The target is an archaeal HicA family toxin from a type II toxin-antitoxin system.

Target sequence: MKLPQVSSHTLIKKFKRIGYQDAPFQGKGSHVALFKDADGTKLLVIIPKRDPIPIGTLMSIMKQARMERDEFYLFLTS

Starting antibody Fv, with heavy (HC) and light (LC) chains each numbered sequentially: VH: QVQLVQSGAEVKKPGASVKVSCKAFGVLFGSDYFHWVRQAPGQGLEWVGWIDFFKGETNYAQKFQGRVTMTRDTSISTAYMELSRLRSDDTAVYYCARAYGNVHILLIWGQGTMVTVSS VL: DIQMTQSPSSVSASVGDRVTIACRASESIEQPLNWYQQRPGKAPQLLIYAAKILKSGVPSRFSGSGSGTDFTLTINSLQPEDFATYYCQQGYSEPVTFGGGTKLEIK

Predicted complex (target, then binder):
């Protein structure tokens, strides 16, 4: 199963749709930090401002969001 | 890993109601649909409906309209299905299953709850 | 409503055999067709989604194919743990519907 190519803009939008918000400490850097508190579980996702996002970085983002591969694939393609 | 744990078996008389719970352990997506699927003894799978866990919107199979109510409590990550005016042909194992969004892929299933309706 | 027709309803096979199970939709559903395996006394488990994508951890002897109305599940080189009932399910529209099931029995 191959993960699709995705832009940073699209990925940020997708994360915000499932309850992530801009983290309270955002630098003016090459990355966007997104934060979510899922009933006591604190999740932080760091997304580079690059198109397309490299596959290795995309896999790191999946782990930060605590998604399994099938879940992340469906998240990206839906 | 998310796990779904359902409430225990129920024995009911015709005309009664049953409410089955389905508790999720683990991190939910934030765009989660819980489906209910039943299986009468020796029979196949029959879709009952879904609930959008966070928005509360529901969709029921026509056969169950007016008899089924699906609810949830987001504070304890639990979905519920209530079926009223029970009859003997409602005897089945009732499963909950979790889908990401409205793509209707039932990724993870609960263990099932046997509901027996007998006089 | 989209009706799903599975064939055969049962099949008897030996370890090592190749088995093909068919699923037909009453109208086109493109590719959102899913396959589930149910072992006796257990809940169903997702096996294949979107017609041909194996769920993580499913052995490569399983494969799915098809689009539109005609779909197949193929199991190459059957193993003892593969004797179960298999269901297809369309995820294209509500109401969600399942095929009638195919029981795979040891010969």
């Amino acid at each position: 199963m191959k993960l699709p190519q995705v832009s940073s803009h699209t990925l940020i939008k997708k994360f915000k749709r499932i309850g992530y918000q801009d983290a309270p400490f955002q630098g003016k850097g090459s990355h966007v930090a997104l934060f979510k508190d899922a009933d006591g579980t604190k999740l932080l996702v760091i997304i580079p401002k690059r198109d397309p996002i490299p596959i290795g970085t995309l896999m790191s983002i999946m782990k930060q969001a605590r998604m399994e591969r099938d879940e992340f694939y469906l998240f990206l393609t839906s | 890993q998310v796990q779904l744990v359902q409430s225990g078996a129920e024995v009911k008389k015709p005309g009664a109601s049953v409410k089955v719970s389905c508790k999720a352990f683990g991190v939910l997506f934030g765009s989660d649909y819980f489906h209910w699927v039943r299986q009468a003894p020796g029979q196949g799978l029959e879709w009952v409906g879904w609930i959008d866990f966070f928005k509360g919107e529901t969709n029921y199979a026509q056969k169950f309209q007016g008899r089924v109510t699906m609810t949830r409590d987001t504070s304890i990550s639990t979905a519920y299905m209530e079926l009223s005016r029970l009859r003997s042909d409602d005897t089945a194992v009732y499963y909950c299953a979790r889908a990401y969004g409205n793509v209707h892929i039932l990724l993870i299933w609960g263990q099932g709850t046997m509901v027996t309706v007998s006089s | 409503d989209i009706q799903m027709t599975q064939s055969p309803s049962s099949v008897s096979a030996s370890v090592g055999d190749r088995v093909t199970i068919a699923c037909r939709a009453s109208e086109s559903i493109e590719q959102p067709l899913n396959w589930y395996q149910q072992r006796p006394g257990k809940a169903p488990q997702l096996l294949i989604y979107a017609a041909k994508i194996l769920k993580s951890g499913v052995p490569s002897r399983f494969s799915g194919s098809g689009s539109g109305t005609d779909f197949t599940l193929t199991i190459n080189s059957l193993q003892p743990e593969d004797f179960a009932t298999y269901y297809c399910q369309q995820g294209y529209s509500e109401p969600v519907t399942f095929g009638g099931g195919t029981k795979l029995e040891i010969k």

All structures and binding outcomes here are computed predictions, and none has been measured.

Round 1 makes the edits HC V27Y, L28T and I105V. Beforehand, HC V27 rests against target T41, HC L28 grazes target K36, and HC I105 sits on target L74. Computed binding goes up sharply, and this variant becomes the current lead. HC Y27 only brushes target R66, HC T28 has no steady partner, and HC V105 keeps target L74. Meanwhile, HC Y100 moves from target L74 and F75 to M67 and E71. That rearrangement may help, but no single edit can take the credit.

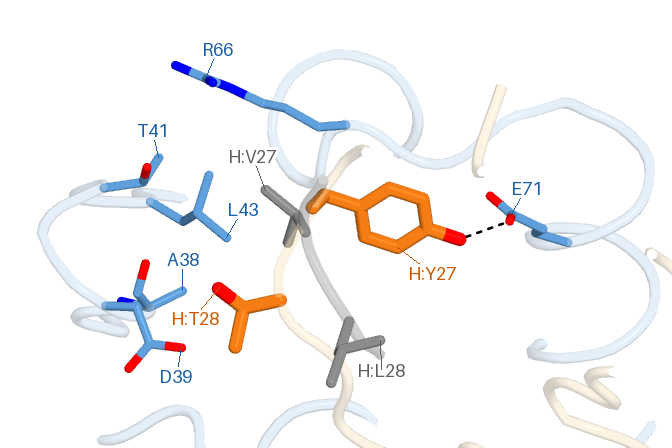
HC V27Y and L28T near target T41 and R66, with old side chains gray, new ones orange and target residues blue. In every panel, a dashed line is a polar contact in that particular model; the text counts only contacts that most of the models share.

Round 2 combines HC G101S with LC Y49H and I53Y. HC G101 skims target L74, F75 and S78. LC Y49 hydrogen-bonds to target D70 and lies against D70, Y73 and L74, while LC I53 meets target M1 and Y73. Predicted affinity falls steeply. No reliable pose emerges, though disturbing the well-connected tyrosine is a plausible cause.

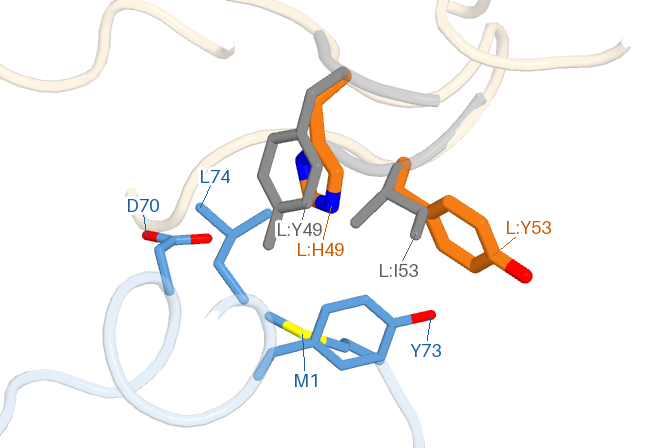
LC Y49H and I53Y, laid onto the earlier pose beside target D70, Y73 and L74.

Round 3 tries LC K55N, at a CDR-L2 lysine in marginal contact with target D70. The variant comes out far behind in the prediction and cannot be placed with confidence. So faint a contact explains little, but the positive charge may complement the acidic target residue at a distance.

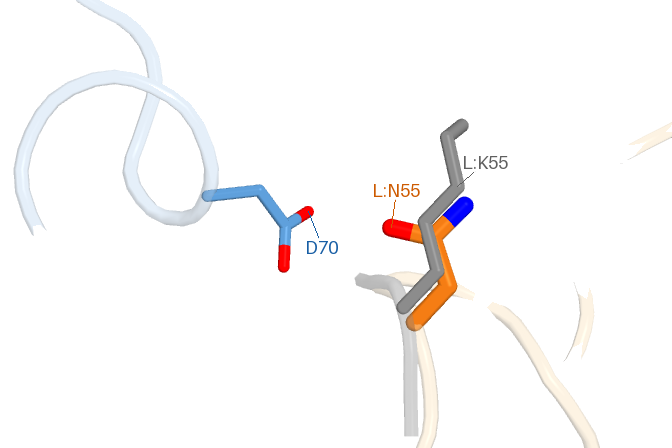
LC K55N, laid onto the earlier pose beside target D70.

Round 4 makes HC Y27V, reverting the CDR-H1 tyrosine that brushes target R66. Predicted affinity rises, and the edit joins the current lead. The valine has no steady contact, and HC Q1 loses a backbone hydrogen bond to target E68, so contacts do not explain the gain. The result suggests that round 1 owed its advance to the other edits.

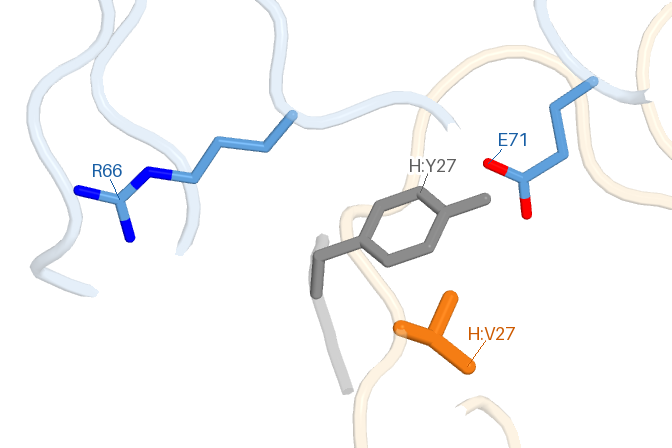
HC Y27V near target R66 and E71.

Round 5 brings together HC G101H, HC N102D and LC Y49F. Both HC residues, in CDR-H3, lightly touch target L74, and LC Y49 hydrogen-bonds to target D70. Computed binding goes down heavily, leaving the pose uncertain. Phenylalanine lacks the hydrogen-bonding hydroxyl and histidine may crowd the glycine's place, but these effects cannot be separated.

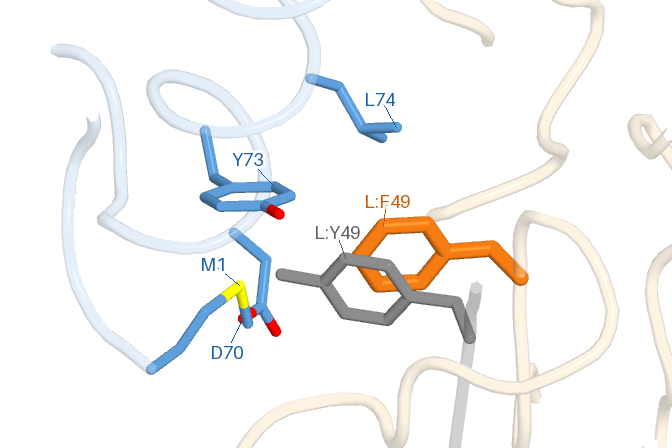
LC Y49F with target D70, Y73 and L74.

Round 6 tests HC T28K, HC Y100R and LC I53W. In the current lead, these positions lean respectively on target R66, on M67 and E71, and on M1 and Y73. The prediction puts the variant far behind, with no dependable pose. Lysine may repel target R66, and arginine may replace the aromatic packing poorly.

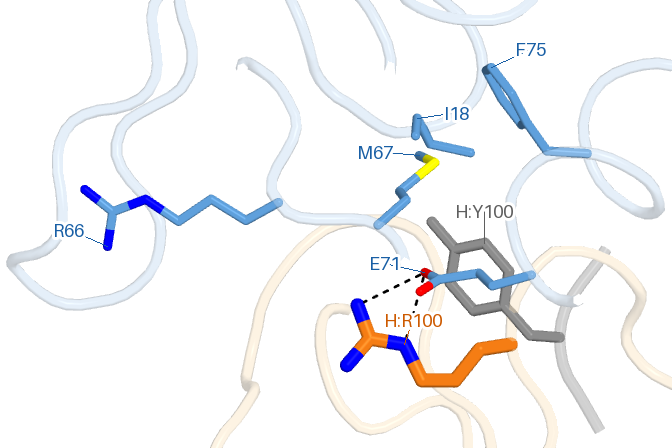
HC Y100R with target M67, E71 and F75.

Round 7 introduces HC G30L, HC N102S and LC K55R. The old contacts are all faint: HC G30 with target I18 and K36, HC N102 with target L74, and LC K55 with target D70. Predicted affinity falls a long way. HC L30 now presses on target M67 and E71, LC R55 lies against target D70, and HC S102 has no stable contact. The pose shifts, taking HC Y100 off target M67 and HC L107 off target L74, perhaps because the leucine competes for the tyrosine's site.

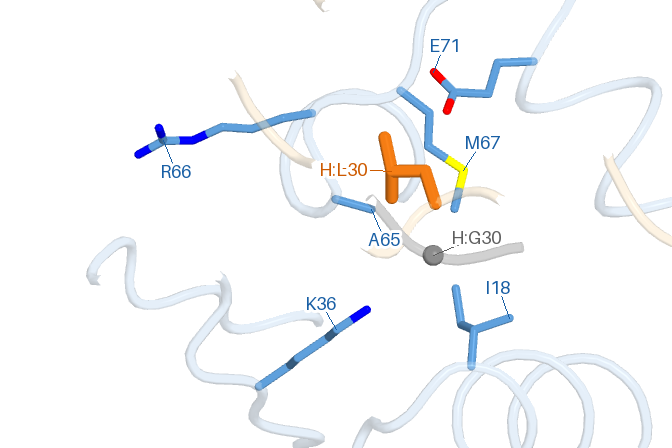
HC G30L among target I18, K36, M67 and E71.

Round 8 makes HC S31L, where a CDR-H1 serine grazes target I18. Computed binding is about level, so the edit is not kept. Leucine settles against target I18 while HC T28 loses target R66, and the two changes may cancel.

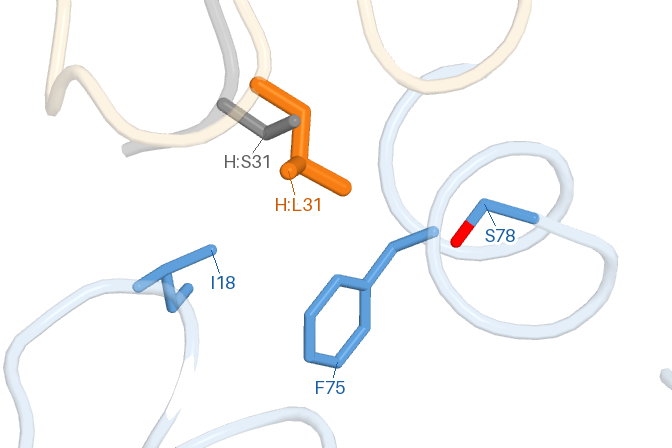
HC S31L near target I18, F75 and S78.

Round 9 tries HC G30S, at the glycine that skims target I18 and K36. Computed binding goes down sharply. Serine contacts target I18 and hydrogen-bonds to K36, and the HC G101 backbone gains a bond to target S78. However, HC F29 loses its backbone bond to target K36, and HC T28 leaves target R66. Even a small side chain here probably distorts the loop at a cost the new contacts cannot repay.

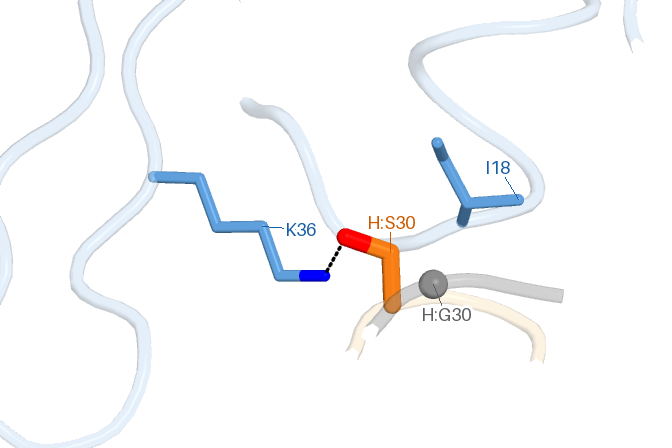
HC G30S with target I18 and K36.

Round 10 combines HC G30P, Y100W and G101Y. The tyrosine rests on target M67 and E71, while the glycines lie near target I18 and L74, respectively. The variant comes out far behind in the prediction. Its placement is unresolved, but a rigid proline and bulkier rings may not fit these loops.

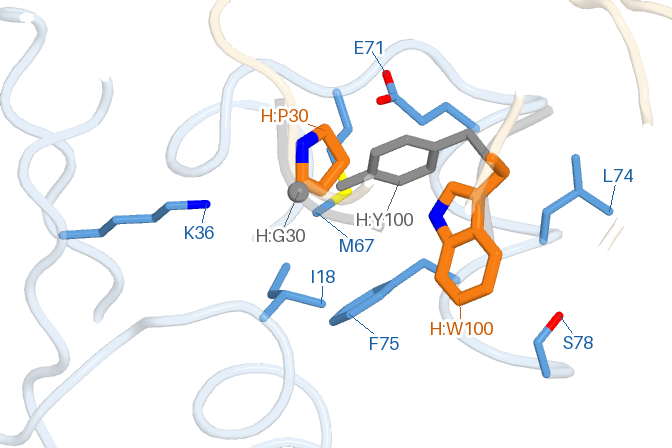
HC Y100W and G30P near target I18, K36, M67 and E71.

Round 11 applies HC T28Y, G101S and N102W. The threonine meets target R66, and the other two brush target L74. Predicted affinity falls steeply, and no trustworthy pose results. Added bulk or the loss of glycine's backbone freedom could be responsible.

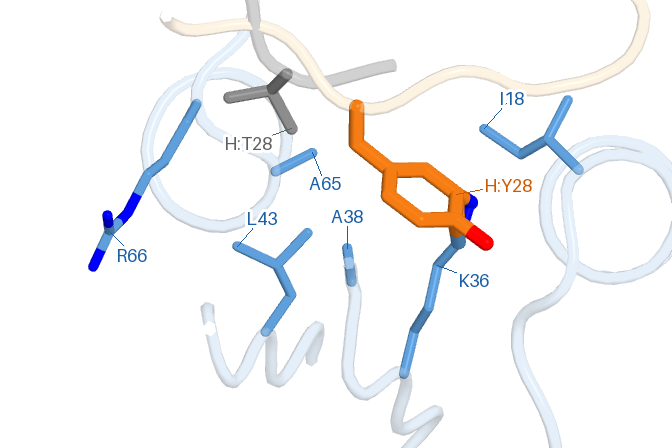
HC T28Y near target K36, A65 and R66.

Round 12 makes HC S31R, HC N102D and LC L54T, at residues just reaching target I18, L74 and D70, respectively. Computed binding goes down, though less drastically. HC R31 lies against target I18 and hydrogen-bonds to S78, the other two remain peripheral, and HC T28 loses target R66. The contacts single out no clear cause.

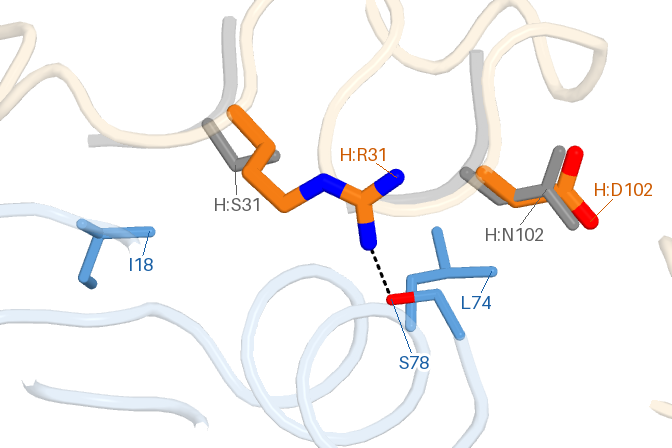
HC S31R and N102D with target I18, L74 and S78.

Round 13 tests HC G30D, HC G101S and LC S56R. Both glycines only skim the target, whereas LC S56 hydrogen-bonds to target D70 through backbone and side chain. In the prediction, the variant lands far behind, without a settled pose. Arginine may be too long to reproduce serine's bonding despite its attractive charge, and the glycine replacements are also suspects.

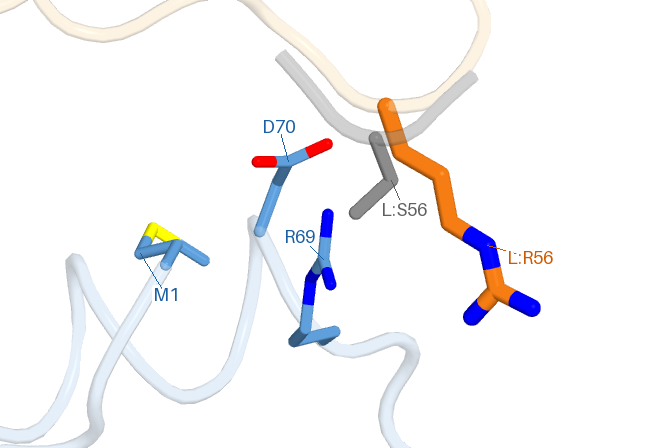
LC S56R near target R69 and D70.

Round 14 makes HC L107V, shortening a CDR-H3 side chain that rests on target L74. Predicted affinity falls sharply, and the complex cannot be modelled confidently. Valine is still hydrophobic, so leucine's reach or shape probably matters.

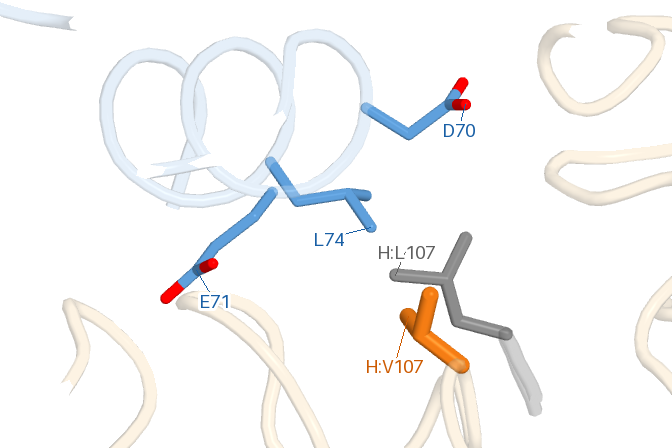
HC L107V with target D70, E71 and L74.

Round 15 combines HC T28E, HC Y100V and LC Y49V. The threonine touches target R66, HC Y100 covers target M67 and E71, and LC Y49 spans target D70, Y73 and L74. Computed binding goes down greatly, with no credible pose. Losing two aromatic rings likely outweighs any attraction between glutamate and target R66.

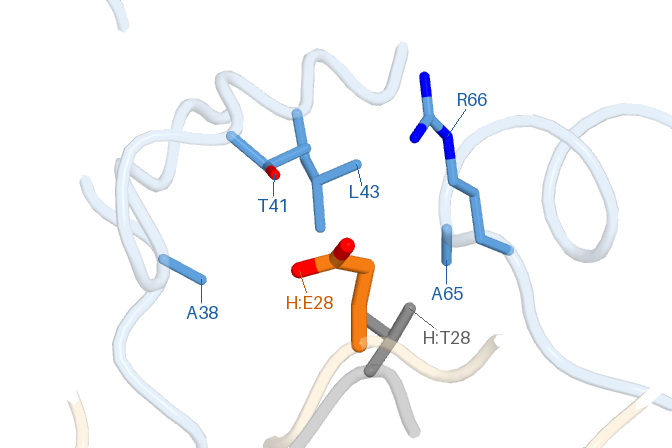
HC T28E near target T41, A65 and R66.

Round 16 tries HC T28L, S31L and Y100F. The old residues respectively lean on target R66, graze I18, and cover M67 and E71. The variant comes out ahead in the prediction and becomes the current lead. HC L28 has no steady contact, HC L31 meets target I18, and HC F100 adds target F75 to the tyrosine's partners. HC F29 also settles onto target R66 and M67. Broader hydrophobic packing is the likely reason. Since HC S31L alone was neutral, the gain seems to need at least one of its companions.

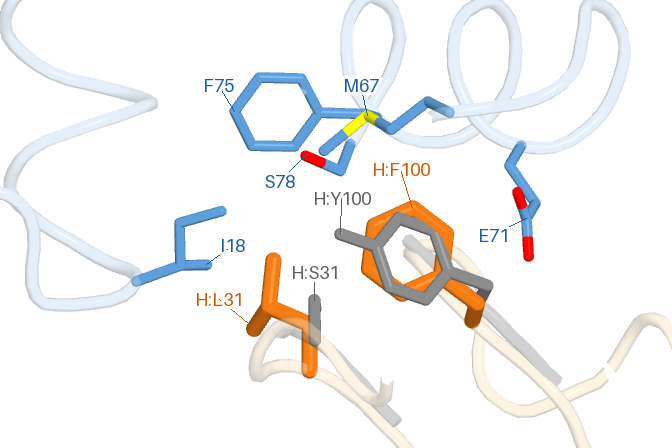
HC Y100F and S31L with target I18, M67, E71 and F75.

The round 16 variant is the best of the series, with a confidently modelled interface and predicted binding far above the start. Its net edits are HC S31L, Y100F and I105V.

Its sequence: VH: QVQLVQSGAEVKKPGASVKVSCKAFGVLFGLDYFHWVRQAPGQGLEWVGWIDFFKGETNYAQKFQGRVTMTRDTSISTAYMELSRLRSDDTAVYYCARAFGNVHVLLIWGQGTMVTVSS VL: DIQMTQSPSSVSASVGDRVTIACRASESIEQPLNWYQQRPGKAPQLLIYAAKILKSGVPSRFSGSGSGTDFTLTINSLQPEDFATYYCQQGYSEPVTFGGGTKLEIK

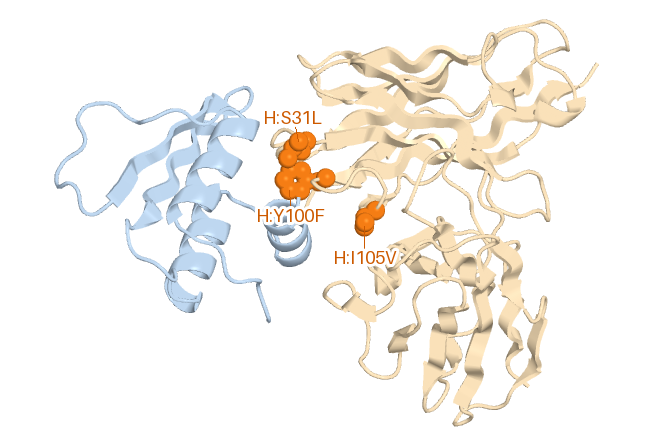
The whole complex, with the target pale blue, the binder pale orange and side chains that differ from the start as orange spheres.

Against this target, the predictions favor a binder that covers the helix bearing D70 through F75 with hydrophobic side chains while satisfying its acidic residues. Target D70 takes hydrogen bonds from the framework tyrosine LC Y49 and the small LC S56, with the positive LC K55 nearby, and target E71 forms a salt bridge with HC R98. Target Y73 and L74 are covered by LC Y49 and the aliphatic LC I53, HC V105 and HC L107. An aromatic ring at HC 100 suits target M67 and F75. Alongside, HC F29 holds target K36 through its backbone and lies against R66 and M67, and leucine at HC 31 is accommodated by target I18.

The predictions most clearly disfavor replacing HC G30, shortening HC L107 to valine, and exchanging LC K55 for asparagine. They also favor keeping HC G101 and LC Y49, although those positions change only alongside other edits. Extra contacts alone do not ensure higher predicted affinity, especially when they displace existing ones.